Antibody Fv designs against a DUF3786 protein

The target was a DUF3786 domain-containing protein from Eubacterium limosum.

Target sequence: MDLADETPVSDAFVPFADQQEGLLRGTKFDHTAAQALRAFLTGRRPEQVKAALQKLDAAFVPSNADLCAVLPFLPCYPIALKIWFDDEEFPPEGKLLLSKSASHYLTIEDAVVAGEFILRELETAFVS

Starting Fv, numbered sequentially along each chain: VH: QVQLKESGPGLVAPSQSLSITCTVSGFSLSSSTINWVRQPPGKGLEWLGMITSEDDTAYNSALKSRLSISKDNSKSQVFLKMNSLHTDDTARYYCARGGTPHGMYWGQGTTLTVSS VL: DIQMTQSPASLSASVGETVTITCRASGNIDGMVAWYQQKQGKSPQLLVYYADRLLDGVPSRFSGSGSGTQYSLKINSLQPEDFGSYYCQHGLTDPGTFGGGTKLEIK

Modelled complex:
């Protein structure tokens, strides 16, 4: 698989707060998304989460996280999902990151609307 | 409890190759990412690369041509290989589980000296 | 890659003083910071993760804080065992890079 030979998820993926004009709206979304992802991931085994992401046609990439997926919902501006699973001592954590290149072409409102859609799809995939 | 222990050759001549083994216990390699980090004497920490639970690898771009990381889940071992050693590769080499936000759990490290 | 600028590089302080070590990231890391303590001749040990979460067993005189690109580790009422080197590390993007370190020495 060619992904094994590529660099890890780089600083080409950034928080929504880093979108142009995104300091307020993007920061709020980054916080909301992290809280939602923690809730969606709680009580889920890693294999369940990976299987759910596979059904969404995610491309898995190497990362310092326990699992990292590039999500195909926005073909022109990929979104990365980083996941750290719980291990009895720590709660699970998740982050949505937007391609840096998309920040030059999308308004922060468009990016947040896309992010909210993705969170609903993830909730359906992980929780239901 | 999580434990990692590195073992390596200690002293190696320039242009030779390094092979270090990280033996882990208290967690499964099939659900964890292992990082390799080095620290030259008196200097800071330098990330070398990692291997994921799914056997994907990534490397420090400045060193990528000389590095190879692999593992054997059944033996709970991760392997670092570095070719074409220079004296500048003299350092303490660590393996570590995880990353932020949970932080990393470090092995004790093993010292490599590259000297003619 | 996101770079971590850690300051100061060295710091002298007396037992009982309070010190603050700072890391500045070249891009927003959204709280994804860990802090490590490294005593002479030993491996780094995790103190704080996710910017402000203290690892169980770490004394409460240690605290982490920050957001966005600016993060700090504060040590209140220094004890003799607190002297050593400290490193920050971010983990939002790959590779997760380390700050340059702070050597905390007894005055």
């Amino acid at each position: 698989m060619d992904l094994a030979d590529e660099t890890p998820v780089s600083d080409a993926f950034v928080p929504f707060a880093d979108q142009q004009e995104g300091l307020l709206r993007g920061t709020k979304f980054d916080h909301t998304a992290a809280q939602a992802l923690r809730a969606f991931l709680t009580g889920r085994r890693p294999e369940q989460v990976k299987a759910a992401l596979q059904k969404l046609d995610a491309a898995f990439v190497p990362s310092n996280a326990d699992l990292c997926a590039v999500l195909p919902f926005l073909p022109c501006y990929p979104i990365a999902l980083k996941i750290w699973f719980d291990d009895e001592e720590f709660p699970p954590e998740g982050k949505l990151l937007l391609s840096k290149s998309a920040s030059h072409y999308l308004t922060i409102e468009d990016a947040v609307v896309a992010g909210e859609f993705i969170l609903r799809e993830l909730e359906t995939a992980f929780v239901s | 409890q999580v434990q990692l222990k590195e073992s390596g050759p200690g002293l190696v001549a320039p242009s030779q190759s390094l092979s270090i083994t990280c033996t882990v216990s208290g967690f499964s390699l099939s659900s964890s990412t292992i990082n390799w980090v080095r620290q030259p004497p008196g200097k800071g920490l330098e990330w070398l690369g990692m291997i994921t639970s799914e056997d994907d690898t990534a490397y420090n771009s400045a060193l990528k041509s000389r590095l190879s990381i692999s593992k054997d889940n059944s033996k709970s071992q991760v392997f670092l290989k570095m070719n074409s050693l220079h004296t500048d590769d003299t350092a303490r080499y660590y393996c570590a589980r995880g990353g932020t936000p949970h932080g990393m759990y470090w092995g004790q490290g093993t010292t490599l000296t590259v000297s003619s | 890659d996101i770079q971590m600028t850690q300051s100061p590089a060295s710091l002298s302080a007396s037992v009982g003083e309070t010190v603050t070590i700072t890391c500045r990231a070249s891009g927003n890391i959204d709280g994804m910071v860990a802090w490590y303590q490294q005593k002479q001749g030993k491996s780094p040990q995790l103190l704080v993760y996710y910017a402000d979460r203290l690892l169980d067993g770490v004394p409460s005189r240690f605290s982490g804080s920050g957001s966005g690109t600016q993060y700090s580790l504060k040590i209140n009422s220094l004890q003799p065992e607190d002297f050593g080197s400290y490193y920050c590390q971010h983990g939002l993007t790959d590779p997760g890079t380390f700050g340059g370190g702070t050597k905390l020495e007894i005055k």

All structures and binding effects described here were computed, and none was measured.

1. A quick pass on threonine in place of both heavy Ser53 and light Tyr50 suggested that predicted binding was about unchanged. Heavy residue 53 only grazed target Asp66 either way. In CDR-L2, the tyrosine had rested against target Glu93 and hydrogen-bonded to target Lys95, whereas the shorter threonine scarcely reached the glutamate. Those contacts appeared dispensable here, and the starting design remained the incumbent.

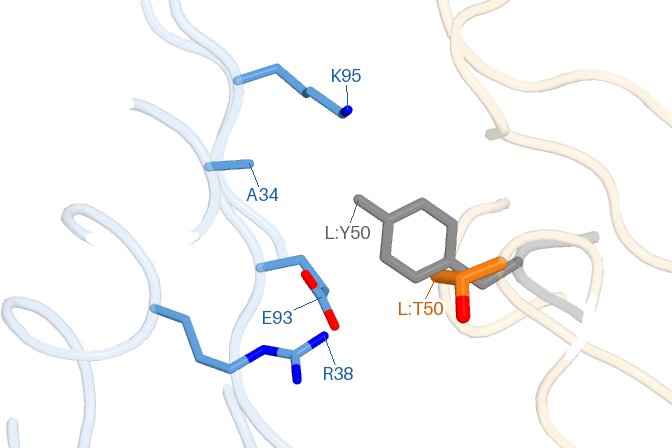
Threonine in place of light Tyr50, with the old side chain gray, the new one orange, and target Ala34, Arg38, Glu93 and Lys95 blue. Only one of the repeated predictions is pictured each time, with dashes for its possible hydrogen bonds; the discussion ignores those that don't recur across predictions.

2. For the design with phenylalanine in place of heavy Ala58 and valine in place of heavy Pro101, predicted affinity stayed level with the incumbent. The ring gave a previously idle CDR-H2 position contact with target Pro62 and Ser63. In CDR-H3, valine lay against target Trp84 and Glu93 as proline had, but heavy Thr100 and His102 lost contacts with that tryptophan. Gains and losses may have cancelled, and neither change was kept.

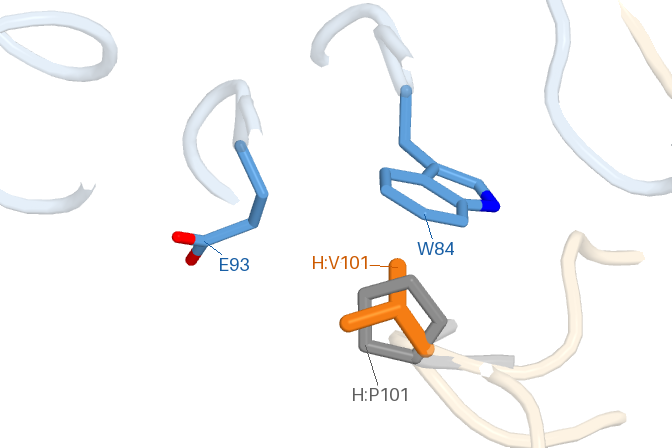
Valine in place of heavy Pro101, beside target Trp84 and Glu93.

3. With glutamate in place of light Asp30, aspartate in place of light Met32 and tryptophan in place of light Asp94, the prediction was, in a word, worse. In CDR-L1, the salt bridge to target Lys95 passed from position 30 to 32, the methionine's contact with target Trp84 disappeared, and the glutamate sat near the like charge of target Asp18. In CDR-L3, tryptophan still touched target Ser63 but gave up the aspartate's hydrogen bonds and its salt bridge to target Lys82. Any of these could have contributed.

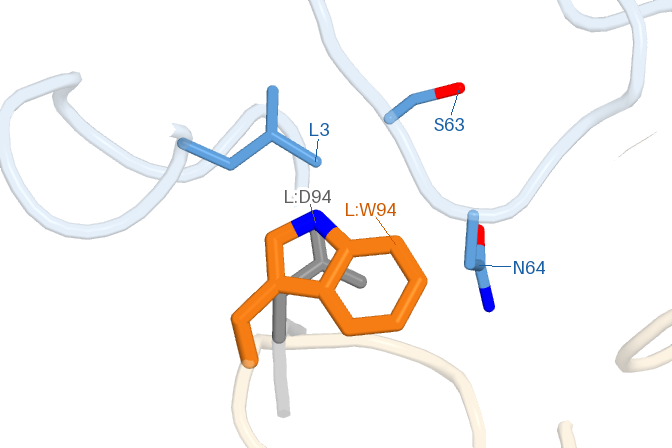
Tryptophan in place of light Asp94 near target Leu3, Ser63 and Asn64, with the old binder laid onto the new pose.

4. What happened with glutamate in place of heavy Thr100, isoleucine in place of light Met32 and serine in place of light Gly91 was that predicted binding went down sharply. The threonine and glycine had made backbone hydrogen bonds to target Trp84 and Asn64, respectively, and the methionine had lain against target Trp84 and Lys95. The new design could not be placed reliably, so there were no contacts to explain the loss.

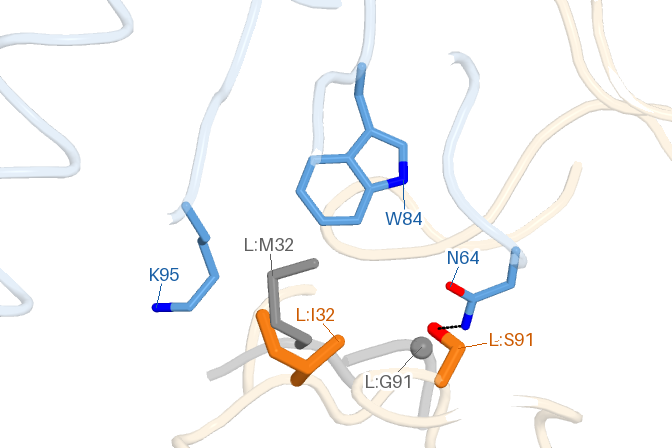
Serine in place of light Gly91 and isoleucine in place of light Met32, with target Asn64, Trp84 and Lys95.

5. At a glance, proline in place of heavy Thr57 and phenylalanine in place of heavy His102 seemed to help predicted binding. The threonine had only brushed target Pro62, while the histidine had touched target Trp84 and Phe90 and hydrogen-bonded to the backbone of target Pro91. Neither new residue held a steady contact. The pose shifted, bringing heavy Thr100 and Met104 against target Phe90 as heavy Tyr105 left it, so the benefit may have been indirect. This design became the incumbent.

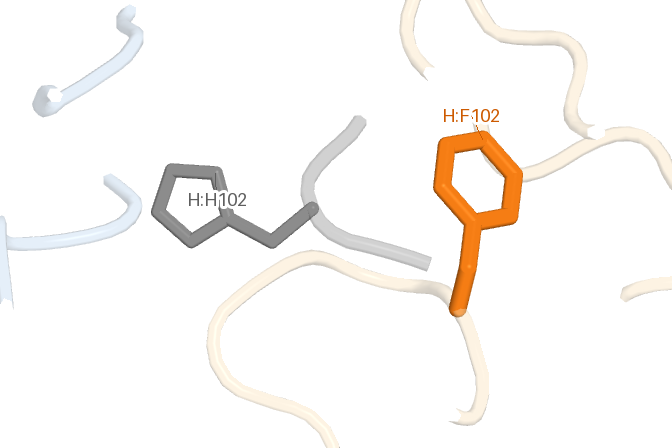
Phenylalanine in place of heavy His102, with the old binder laid onto the new pose and no target residue near enough to draw.

6. For the design with asparagine in place of heavy Ser53 and alanine in place of light Asp30, predicted affinity fell relative to the incumbent. Asparagine added a hydrogen bond to the backbone of target Asp66. Alanine stayed against target Pro15 and removed a like charge near target Asp30, but lost both the salt bridge and the backbone hydrogen bond to target Lys95. Releasing that lysine may have outweighed the gains.

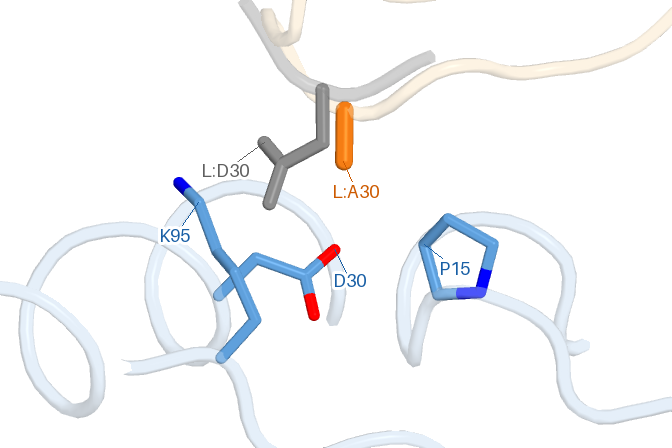
Alanine in place of light Asp30, with target Pro15, Asp30 and Lys95.

7. Summed up briefly, glutamine in place of heavy Pro101 with threonine in place of light Gly91 was predicted to be far worse. Glutamine preserved the contact with target Trp84, and threonine the backbone hydrogen bond to target Asn64. Light Asp94 even regained its links to target Ser63 and Lys82, so the contacts did not explain the drop.

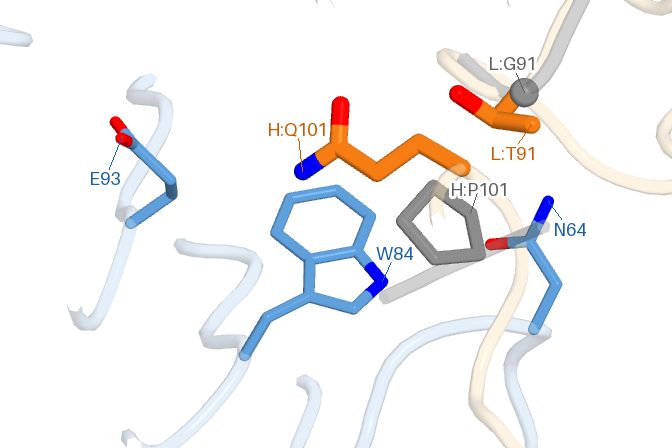
Glutamine in place of heavy Pro101 and threonine in place of light Gly91, with target Asn64, Trp84 and Glu93.

8. With lysine in place of heavy Met104 and alanine again in place of light Asp30, predicted binding stayed put. Lysine kept the methionine's contact with target Phe90 and also reached target Glu89. Alanine again gave up the salt bridge to target Lys95, but this time the backbone hydrogen bond survived. Set beside design 6, this hinted that the backbone bond mattered more than the charge, although the accompanying changes differed. The incumbent stood.

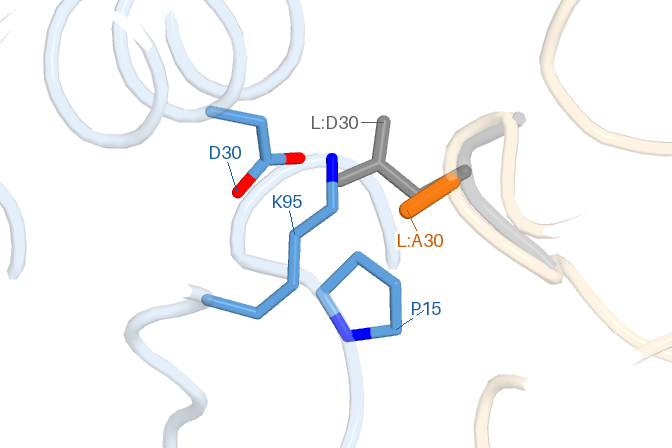
Alanine in place of light Asp30, among target Pro15, Asp30 and Lys95.

9. On a quick pass, arginine in place of light Gly91, serine in place of light Leu92 and alanine in place of light Asp94 seemed to hurt predicted binding badly. In the incumbent, this stretch of CDR-L3 made backbone hydrogen bonds to target Asn64 and Lys82 and set the leucine against target Pro15 and Leu97. No trustworthy pose emerged for the new design, so lost hydrophobic contact was only one possible cause.

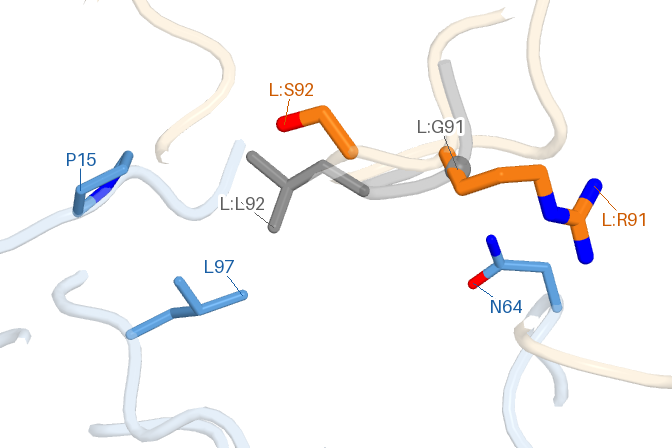
Serine in place of light Leu92 and arginine in place of light Gly91, laid onto the earlier pose beside target Pro15, Asn64 and Leu97.

10. For the design with serine in place of heavy Gly99 and leucine in place of light Asp30, predicted affinity rose. Serine hydrogen-bonded to target Asp87, which glycine had merely skirted. Leucine gave up the salt bridge to target Lys95 but kept the backbone bond, and it nestled against target Pro15, Asp30 and Lys95. A nonpolar side chain plausibly suited this spot because it could cover the proline and the lysine's aliphatic stem without repelling the nearby acid. Both changes were carried forward, and neither could be credited alone.

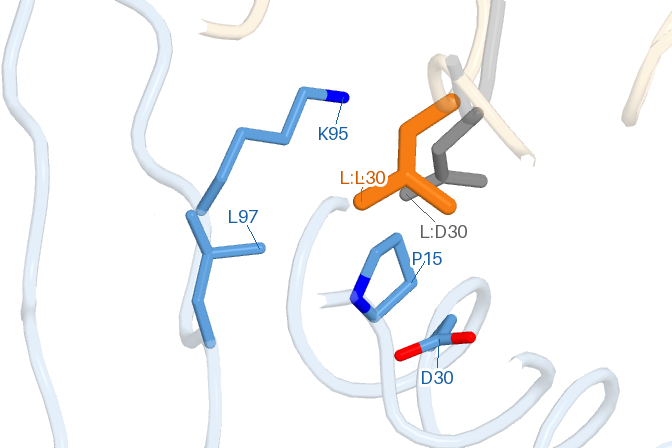
Leucine in place of light Asp30, with target Pro15, Asp30, Lys95 and Leu97.

11. The short verdict on lysine in place of heavy Ser99 and valine in place of light Leu92 was far worse predicted binding. In a shifted pose, lysine turned the hydrogen bond with target Asp87 into a salt bridge and also engaged target Phe85 and Phe90. Valine retained the backbone bond to target Lys82 but lost the leucine's contacts with target Pro15, Lys95 and Leu97. It was probably too short for that patch, though the lysine may also have disturbed the fit.

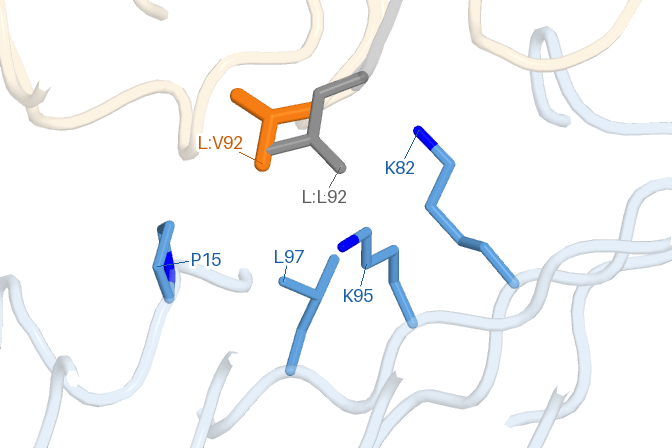
Valine in place of light Leu92, with target Pro15, Lys82, Lys95 and Leu97.

12. What happened with phenylalanine in place of heavy Ala58, arginine in place of light Tyr49 and glutamate in place of light Asp94 was that predicted binding went up. Phenylalanine again covered target Pro62 and Ser63. Arginine, at a framework position, stayed against target Phe90 and exchanged a hydrogen bond to the backbone of target Glu89 for a salt bridge to target Asp87. Glutamate held the contacts with target Ser63 and Asn64 and, presumably through its longer reach, added a salt bridge to target Lys82. All three entered the incumbent, their separate contributions unresolved.

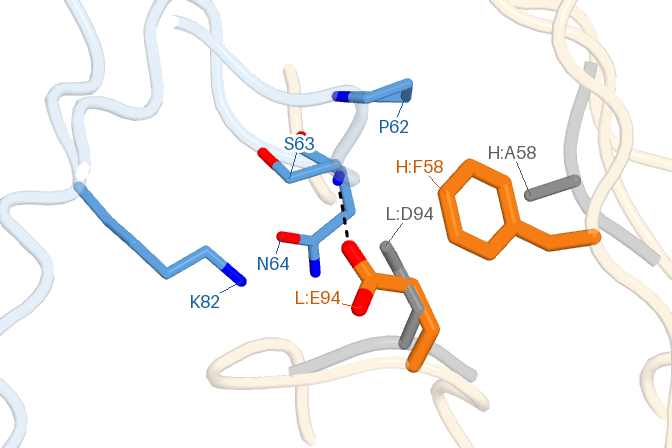
Glutamate in place of light Asp94 and phenylalanine in place of heavy Ala58, with target Pro62, Ser63, Asn64 and Lys82.

13. For the design with alanine in place of heavy Thr52, phenylalanine in place of light Arg49 and arginine in place of light Thr93, predicted affinity fell. Heavy residue 52 remained peripheral. Phenylalanine lay against target Phe90 and Pro91 but could not pair with target Asp87, while the new arginine reached target Asp11 from a previously marginal position. Hydrogen bonds from heavy Thr100 to target Asp66 and from light Asn28 to target Asp18 also vanished. The new contacts apparently did not repay these losses.

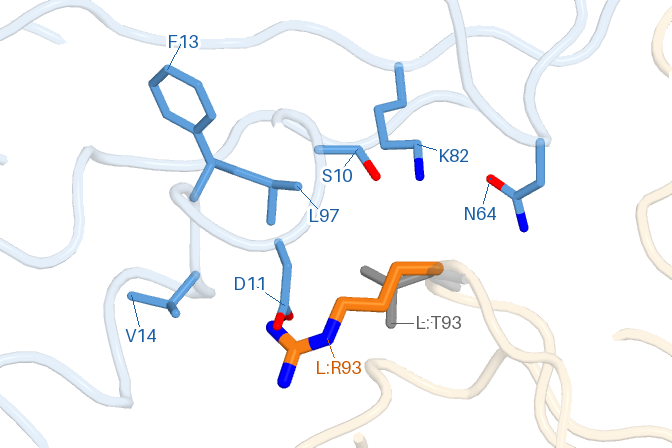
Arginine in place of light Thr93, with target residues including Asp11, Phe13, Asn64 and Lys82.

14. Put briefly, asparagine in place of light Thr93 with tyrosine in place of light Gly96 was far worse in the prediction. Asparagine turned glancing contacts into hydrogen bonds to target Lys82 and the backbone of target Phe13. Tyrosine engaged target Asn64, where glycine had made no steady contact. However, heavy Pro101 came off target Asn64 and light Glu94 lost its close fit against target Ser63, suggesting that the added bulk displaced useful neighbours.

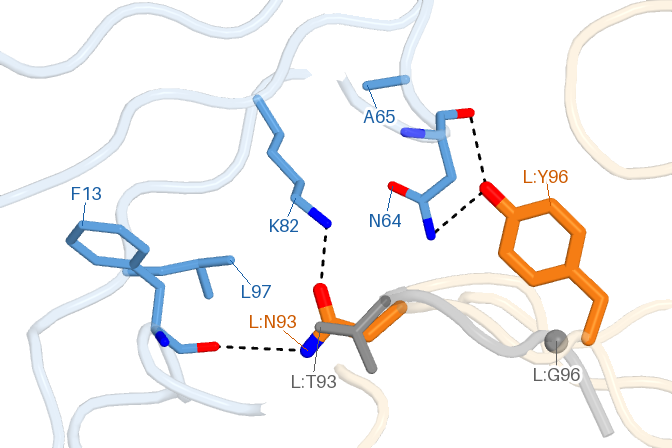
Asparagine in place of light Thr93 and tyrosine in place of light Gly96, with target residues including Phe13, Asn64 and Lys82.

15. At a glance, phenylalanine in place of heavy Asp56, threonine in place of light Arg49 and glutamine in place of light Gly91 seemed neutral for predicted binding. Phenylalanine met target Pro62 as aspartate had, and threonine kept contact with target Phe90 without the salt bridge to target Asp87. Glutamine preserved the backbone bond to target Asn64, perhaps accommodated by the shift in pose. None of the changes was retained.

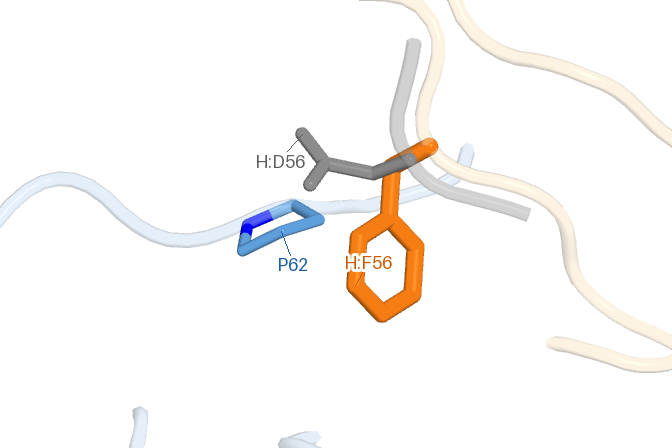
Phenylalanine in place of heavy Asp56, beside target Pro62.

16. With tyrosine in place of light Gly27, glycine in place of light Leu92 and glutamine in place of light Glu94, predicted binding went down steeply. The Fv took a different pose, with light residue 27 against target Leu74 instead of near target Asp18. Glycine lost the leucine's hydrophobic patch, and glutamine held none of the glutamate's contacts. Removing both CDR-L3 anchors probably cost the Fv its original seat.

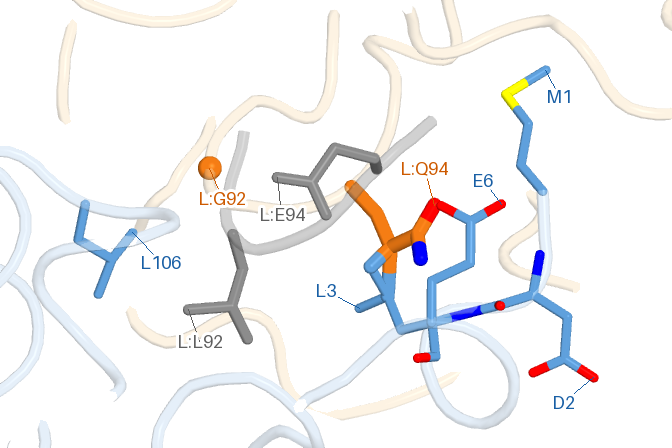
Glycine in place of light Leu92 and glutamine in place of light Glu94, with target Met1, Asp2, Leu3, Glu6 and Leu106 and the old binder laid onto the new pose.

Design 12 was the best overall, with a confidently modelled interface and far better predicted binding than the start. It carried heavy Pro57, Phe58, Ser99 and Phe102, and light Leu30, Arg49 and Glu94.

Final sequence: VH: QVQLKESGPGLVAPSQSLSITCTVSGFSLSSSTINWVRQPPGKGLEWLGMITSEDDPFYNSALKSRLSISKDNSKSQVFLKMNSLHTDDTARYYCARGSTPFGMYWGQGTTLTVSS VL: DIQMTQSPASLSASVGETVTITCRASGNILGMVAWYQQKQGKSPQLLVRYADRLLDGVPSRFSGSGSGTQYSLKINSLQPEDFGSYYCQHGLTEPGTFGGGTKLEIK

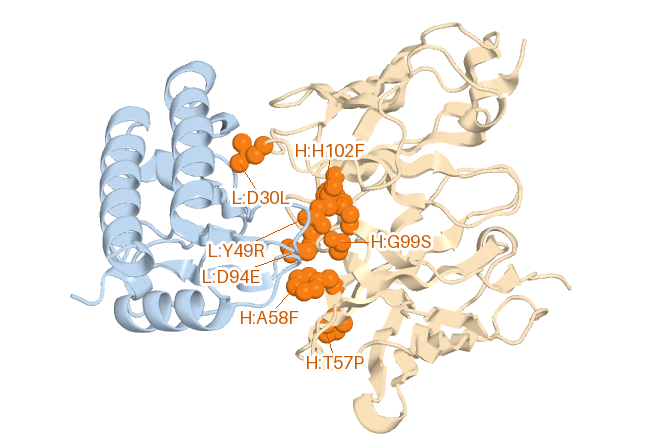
The whole final complex, with the target pale blue, the binder pale orange and side chains that differ from the start as orange spheres.

Because changes always came in groups, the preferences at single positions were inferences. The predictions most consistently favored leucine at light 92, against target Pro15, Lys95 and Leu97, and an acid at light 94, beside target Ser63, Asn64 and Lys82. They also favored a sizeable nonpolar residue at light 30 with its backbone bond to target Lys95 intact. Target Asp87 was well served by a small hydrogen-bond donor at heavy 99 and arginine at light 49, although a design with threonine at light 49 held level. Light Met32 and heavy Pro101 covered target Trp84, and an aromatic ring at heavy 58 covered target Pro62 and Ser63. Heavy Pro57 and Phe102 were favored as a pair without steady contacts of their own.

The predictions disfavored designs that shortened light Leu92, removed the acid at light 94, replaced light Met32 or added bulk at light 93 and 96. Glycine was the safest choice at light 91, where only the glutamine design escaped a large loss. New hydrogen bonds or salt bridges did not rescue predicted binding when the established CDR-L3 contacts were lost.